The target is the Sporulation initiation factor Spo0A C-terminal domain-containing protein from Clostridia.

Target sequence: MLHKPVFDSSEIHTLLTLLGADLHYIGYRYTEYALLLMKEDEECIHSVTKCLYPEIAKQYQTSCNSVERNIRTLSQVAWRSEPRLLQKLAGHRLDRRPTSSQFLAILFAYLSSSGNLKI

Starting minibinder: PSIEEVKEQLLEVLQKLKELARLIQRLAERADPETREILSDLLAKVKAARAKIYIGLVADRLSVAEGYRDRARENYRILKAEYERIKAKVDS

Folding the sequences together gives this model.
Amino acid sequence: MLHKPVFDSSEIHTLLTLLGADLHYIGYRYTEYALLLMKEDEECIHSVTKCLYPEIAKQYQTSCNSVERNIRTLSQVAWRSEPRLLQKLAGHRLDRRPTSSQFLAILFAYLSSSGNLKI
Amino acid sequence: PSIEEVKEQLLEVLQKLKELARLIQRLAERADPETREILSDLLAKVKAARAKIYIGLVADRLSVAEGYRDRARENYRILKAEYERIKAKVDS
């Protein structure tokens, strides 16, 4: 079986820190866990309300709505703190703050294509 | 086309990329170590192309979804062609 490293928690923490996030934000841990889940099962990313958020909510003993809200807050932090970096990660113009699912997709695609990432 | 039609087209490319990943892994089982490394690099590119499709699938603007659809189709064509060249060498 072919195997290449994709990304791990260290790379996620580095990226989130560069975007202006830290552990003060509850959504930081939710975002980290979401990205690790997506690494294991890519199908979950396009069905976040049916797959991803319920799994995070179960892990952190909270509601799906709370999970979404806290990831959305983190996307707002990234948008305000580092809008140029966030647009670079997206690979297209961002006319407005990404939704929580768009934020996760942008981060996942960047981390997945950067098995050789250096920021 | 509607944004939903474009997202269906993205899902079609996603399935093609998933199949290509399976083909690459199967070819690697019968390749020498040097060729396995080349196939490993190709597989990483296929997985990266799949990850980018998800941005298109969650887009709320038609133009963004269309951009990701067009790039995904082009990436698939390129990656499939690379696979076919490697397969021909392994089979020869």
């Amino acid at each position: 079986m072919l195997h290449k490293p994709v990304f791990d928690s260290s790379e996620i923490h580095t990226l989130l820190t560069l975007l202006g996030a830290d552990l003060h934000y509850i959504g930081y841990r939710y975002t980290e866990y979401a990205l690790l889940l997506m690494k294991e099962d890519e199908e979950c990313i396009h069905s976040v309300t049916k797959c991803l958020y319920p799994e995070i909510a179960k892990q952190y003993q909270t509601s799906c709505n709370s999970v979404e809200r806290n990831i959305r807050t983190l996307s707002q932090v990234a948008w305000r703190s580092e809008p140029r970096l966030l647009q670079k990660l997206a690979g297209h113009r961002l006319d407005r703050r990404p939704t929580s699912s768009q934020f996760l997709a942008i981060l996942f695609a960047y981390l997945s294509s950067s098995g050789n990432l250096k920021i | 086309p509607s944004i939903e039609e474009v997202k269906e087209q993205l899902l079609e490319v996603l399935q093609k990329l998933k199949e290509l990943a399976r083909l690459i892994q199967r070819l690697a089982e019968r390749a020498d170590p040097e060729t396995r490394e080349i196939l490993s690099d190709l597989l990483a590119k296929v997985k990266a192309a799949r990850a980018k499709i998800y941005i298109g699938l969650v887009a709320d603007r038609l133009s963004v979804a269309e951009g990701y659809r067009d790039r995904a189709r082009e990436n698939y064509r390129i990656l499939k062609a690379e696979y076919e060249r490697i397969k021909a060498k392994v089979d020869s």

All structures and binding effects here, however plausible, are computed predictions rather than measurements.

## Mutant 1

Problem: Is Ser40Ala+Leu57Tyr likely to make the binder stickier toward the target?

Solution: No, likely unchanged. Ala40 rests against target Leu2 as serine did. Tyr57 presses on target His46, which leucine only grazed, and binder Tyr54 gains contacts with target Met38, Ile45 and Val48. These additions bring no evident benefit, so the starting design remains the current lead.

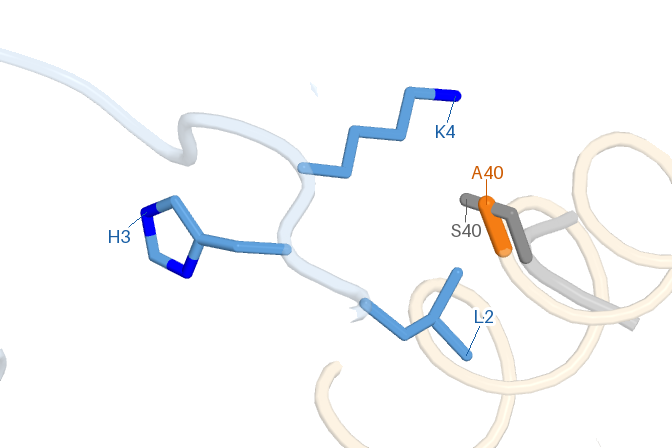
Ser40Ala beside target Leu2, His3 and Lys4, with the old side chain gray, the new one orange and target residues blue. Dashes in these pictures mark polar contacts in a single prediction; only those that persist from model to model count as bonds in the text.

## Mutant 2

Problem: True or false: Asp60Pro strengthens binding to the target.

Solution: False; predicted binding gets far weaker. In the binder's loop, Asp60 forms a salt bridge with target Arg96 and a hydrogen bond with target Gln102. Proline offers neither and restricts the backbone, which may explain why the mutant cannot be placed reliably.

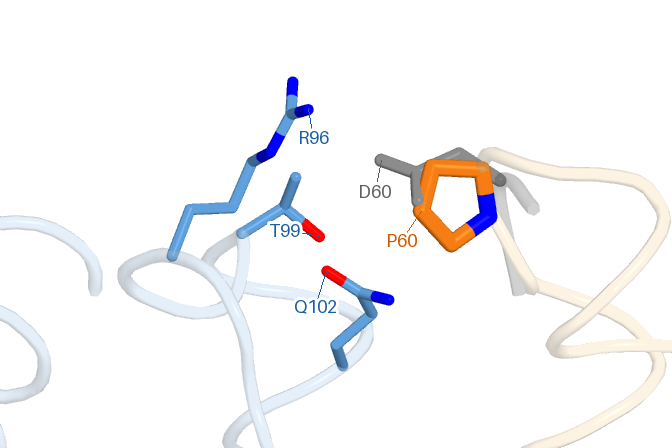
Asp60Pro near target Arg96, Thr99 and Gln102.

## Mutant 3

Problem: Should I expect Leu11Gln+Ser40Ala to leave binding intact, or change it?

Solution: Expect a change for the better. Position 11, in the binder's first helix, still brushes target His46, and position 40, in the second, still lies against target Leu2. The contacts do not explain the gain, and neither substitution is tested alone. Both enter the current lead.

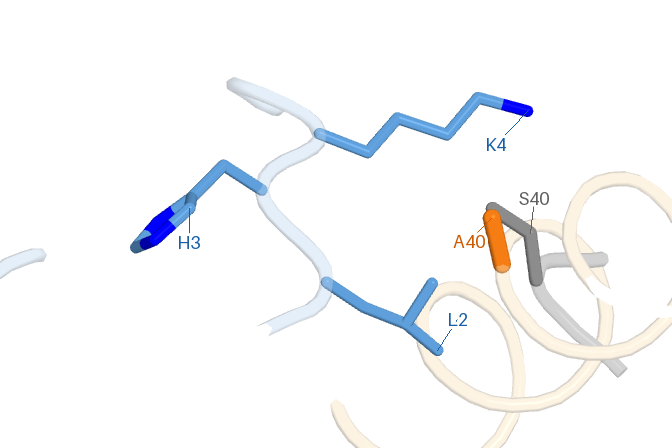
Ser40Ala near target Leu2, His3 and Lys4.

## Mutant 4

Problem: What happens to binding when the binder carries Arg50Glu?

Solution: Binding probably deteriorates. Arg50, in the second helix, forms a salt bridge with target Glu42. Glutamate puts two negative charges together, presumably turning attraction into repulsion. Binder Tyr54 also loses its contact with target His46.

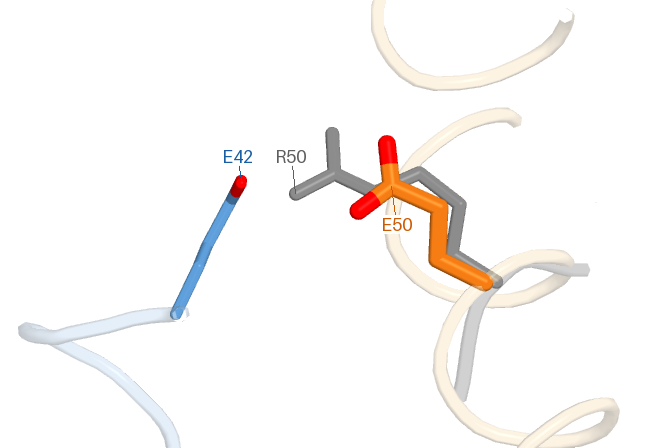
Arg50Glu beside target Glu42.

## Mutant 5

Problem: Is Leu43Phe+Tyr54Asn likely to make the binder stickier?

Solution: No, likely far less sticky, with no dependable model of the complex. Along the second helix, Leu43 normally meets target Leu2, and Tyr54 meets target Ile45 and His46. Small, polar asparagine may leave that surface uncovered, or phenylalanine may crowd Leu2; the effects cannot be separated.

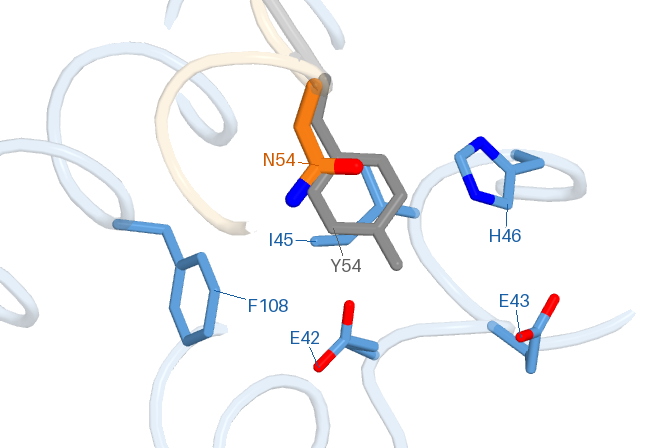
Tyr54Asn among target Glu42, Glu43, Ile45, His46 and Phe108.

## Mutant 6

Problem: True or false: Ala59Gln strengthens binding.

Solution: False; modelled binding gets much weaker. Either residue at this loop position only skims target Gln102, but binder Asp60 loses its hydrogen bond to that glutamine, and binder Arg61 approaches the similarly charged target Arg96. The longer side chain may disturb the loop, outweighing a new hydrogen bond from binder Tyr54 to target Glu42.

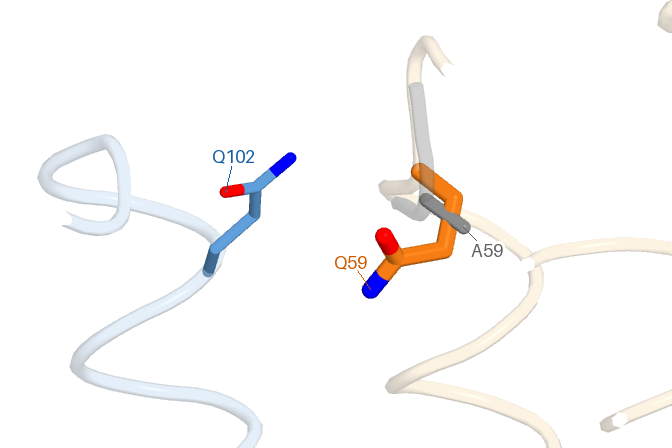
Ala59Gln beside target Gln102.

## Mutant 7

Problem: Should I expect Tyr68Ile to leave binding intact, or change it?

Solution: Expect it to change for the better. Tyr68, in the third helix, lies against target His92 and hydrogen-bonds to it and to the backbone of target Ala90. Isoleucine makes no lasting target contact. Binder Ala51 also loses target Ala109, and binder Arg61 nears the positive target Arg93. These contacts do not account for the gain. Ile68 joins the current lead.

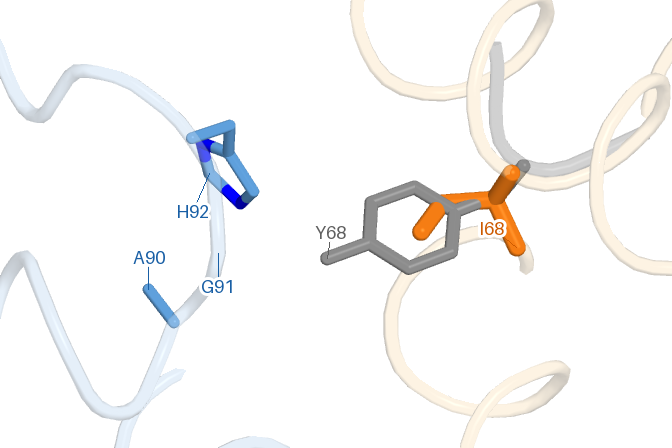
Tyr68Ile near target Ala90, Gly91 and His92.

## Mutant 8

Problem: What happens to binding when the binder carries Arg71Gln?

Solution: Binding probably stays level. Arg71, in the third helix, scarcely reaches target Gly91, so there seems little to lose when glutamine gives up that contact. Binder Arg61 no longer sits close to target Arg93, without apparent benefit. The current lead keeps Arg71.

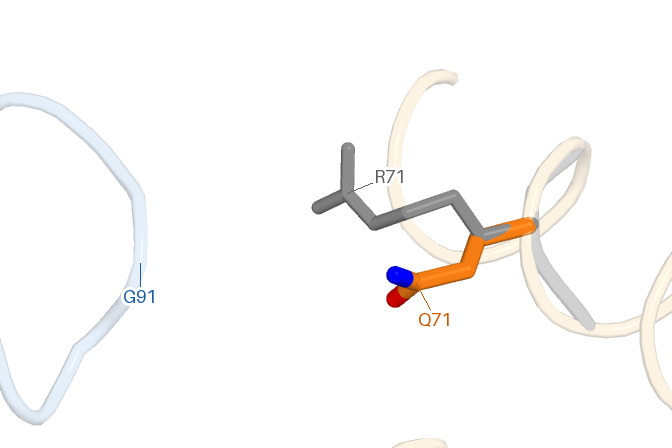
Arg71Gln near target Gly91.

## Mutant 9

Problem: Is Tyr54Arg likely to make the binder stickier?

Solution: No, likely much less sticky, and no convincing bound arrangement emerges. Tyrosine lies against target Glu42, Ile45 and His46. Arginine might seem suited to the glutamate, but this partly hydrophobic site apparently prefers an aromatic ring to a flexible, charged chain, consistent with the mutant containing Asn54.

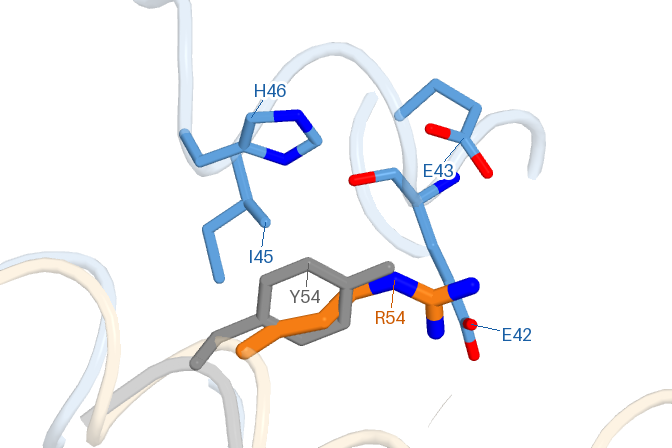
Tyr54Arg, laid onto the earlier design's pose, with target Glu42, Glu43, Ile45 and His46.

## Mutant 10

Problem: True or false: Ala28Gly strengthens binding.

Solution: True, predicted binding improves. Ala28, in the first helix, sits against target Leu2, which glycine only grazes. However, binder Gln25 and Arg36 now close against Leu2, and Gln25 hydrogen-bonds to its backbone. Removing a methyl group may let the target's N-terminus settle more snugly. Gly28 joins the current lead.

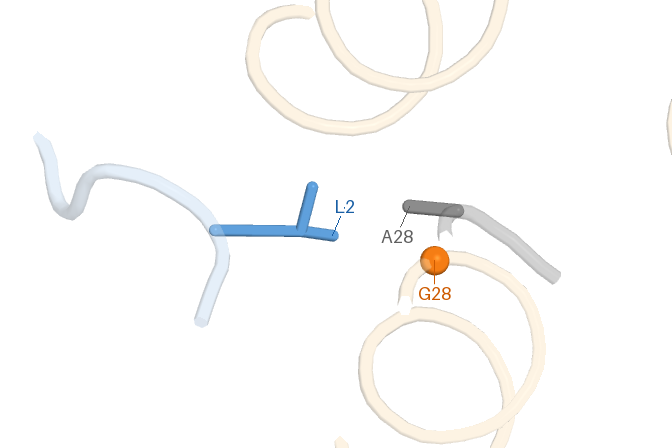
Ala28Gly beside target Leu2.

## Mutant 11

Problem: Should I expect Lys18Asn+Ile55Ser to leave binding intact, or change it?

Solution: Expect a large change for the worse, with no reliable placement on the target. The pair removes the first-helix charge that pairs with target Glu43 and the second-helix hydrophobic group that covers target Ala105, Ile106 and Ala109. Either loss, or both, could be responsible.

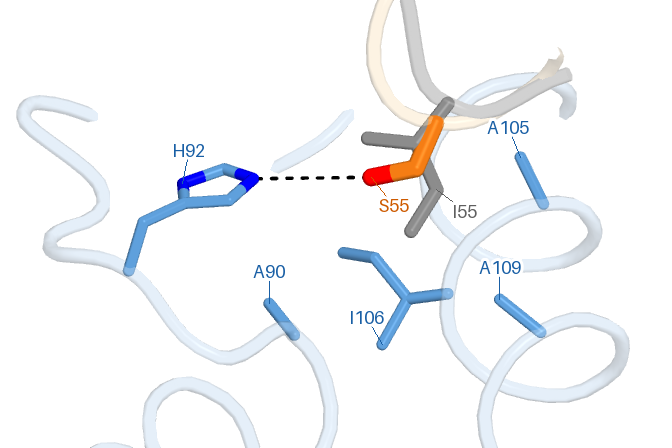
Ile55Ser among target Ala90, His92, Ala105, Ile106 and Ala109.

## Mutant 12

Problem: What happens to binding when the binder carries Gln25Met+Ala40Pro?

Solution: Binding probably deteriorates. Gln25's hydrogen bond and packing with target Leu2 disappear, as does Ala40's light touch, and binder Arg36 lets go too. Methionine cannot donate that hydrogen bond, and proline may distort the second helix, so both could contribute.

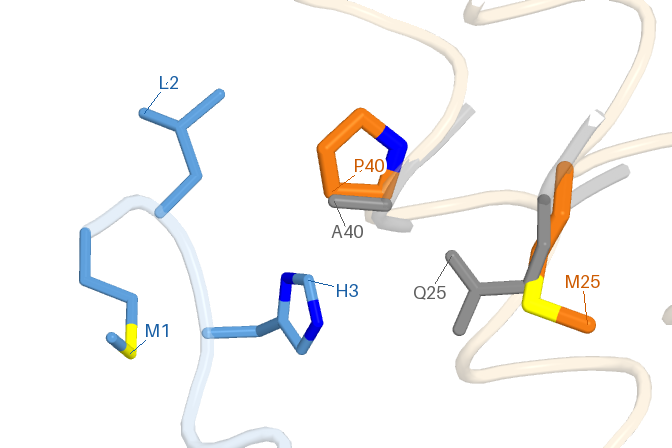
Gln25Met+Ala40Pro near target Met1, Leu2 and His3.

## Mutant 13

Problem: Is Ala40Pro+Leu57Glu likely to make the binder stickier?

Solution: No, likely far less sticky. Two marginal contacts become closer: Pro40 presses on target Leu2, while Glu57 meets and hydrogen-bonds to target His46. Yet binder Gln25 and Arg36 lose Leu2. Both Pro40 mutants share this loss, casting suspicion on proline within a helix, though Glu57 may add to the damage.

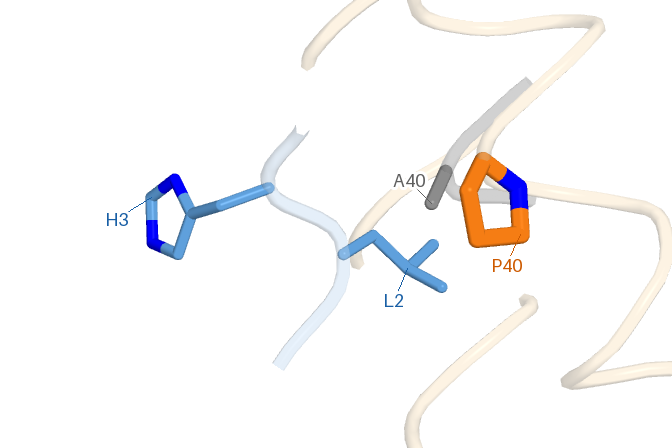
Ala40Pro near target Leu2 and His3.

## Mutant 14

Problem: True or false: Gln15Ala strengthens binding.

Solution: False; computed binding is essentially unchanged. Neither residue holds a target contact from this first-helix position, and both suit a helix, which plausibly explains the tolerance. The current lead keeps Gln15.

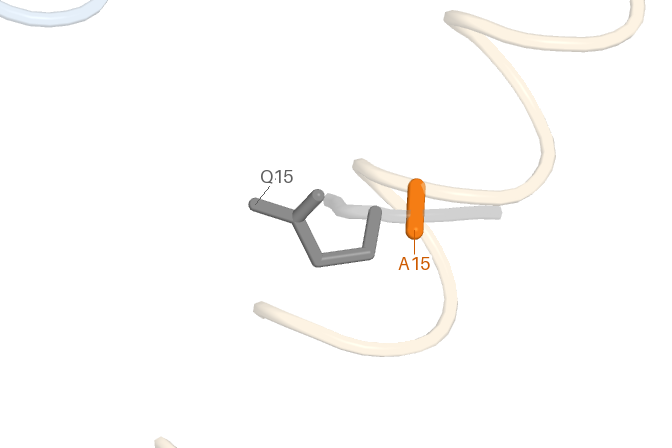
Gln15Ala, with no target residue close enough to draw.

## Mutant 15

Problem: Should I expect Glu4Gly to leave binding intact, or change it?

Solution: Expect a change for the worse. Neither residue steadily touches the target, although binder Arg61 loses a hydrogen bond to the backbone of target Arg93. Glycine may loosen the first helix, but no direct contact explains the result.

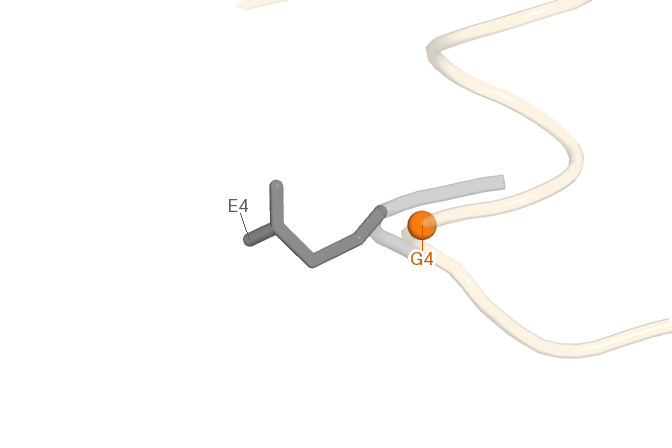
Glu4Gly, with no target residue within drawing range.

## Mutant 16

Problem: What happens to binding when the current lead, now containing Gly28, carries Arg71Gln?

Solution: Binding probably stays level again. Position 71 has no lasting target contact either way. Binder Arg61 loses its hydrogen bond to the backbone of target Arg93 and nears the positive target Arg96, at no evident cost. The substitution is not kept.

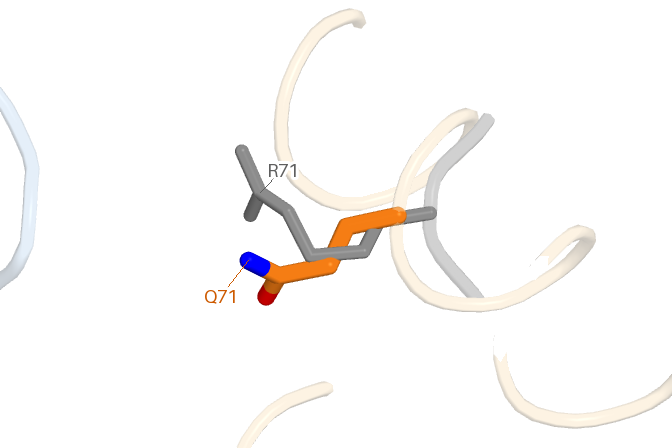
Arg71Gln, with no target residue near enough to show.

## What the target wants

The best design carries Leu11Gln+Ala28Gly+Ser40Ala+Tyr68Ile. It is predicted to bind far better than the starting design, and its interface is modelled with confidence.

Final sequence: PSIEEVKEQLQEVLQKLKELARLIQRLGERADPETREILADLLAKVKAARAKIYIGLVADRLSVAEGIRDRARENYRILKAEYERIKAKVDS

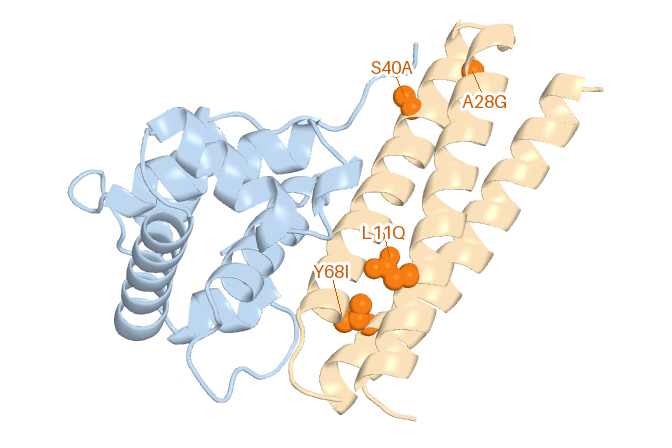
The final complex, with the target pale blue, the binder pale orange and the substituted side chains as orange spheres.

The predictions favor a hydrophobic center on the binder's second helix: aromatic Tyr54 against target Met38, Ile45, Val48 and Ala105, and branched Ile55 against target Ala105, Ile106 and Ala109. Around it they favor complementary charges, with binder Lys18, Arg50 and Arg61 meeting target Glu43, Glu42 and Asp95, respectively. Binder Asp60 and the backbone of Val58 hydrogen-bond to target Gln102, with a small residue preferred between them at 59. Target Leu2 appears best served by glycine at binder position 28, a hydrogen-bonding Gln25, and packing from Arg36 and Leu43.

The predictions argue against a negative charge at binder position 50, charged or small polar replacements in the hydrophobic center, glycine at 4, and proline at 60 or, less certainly, 40. Contacts need not be preserved for their own sake: at binder position 68, isoleucine is favored over a tyrosine that touches the target more.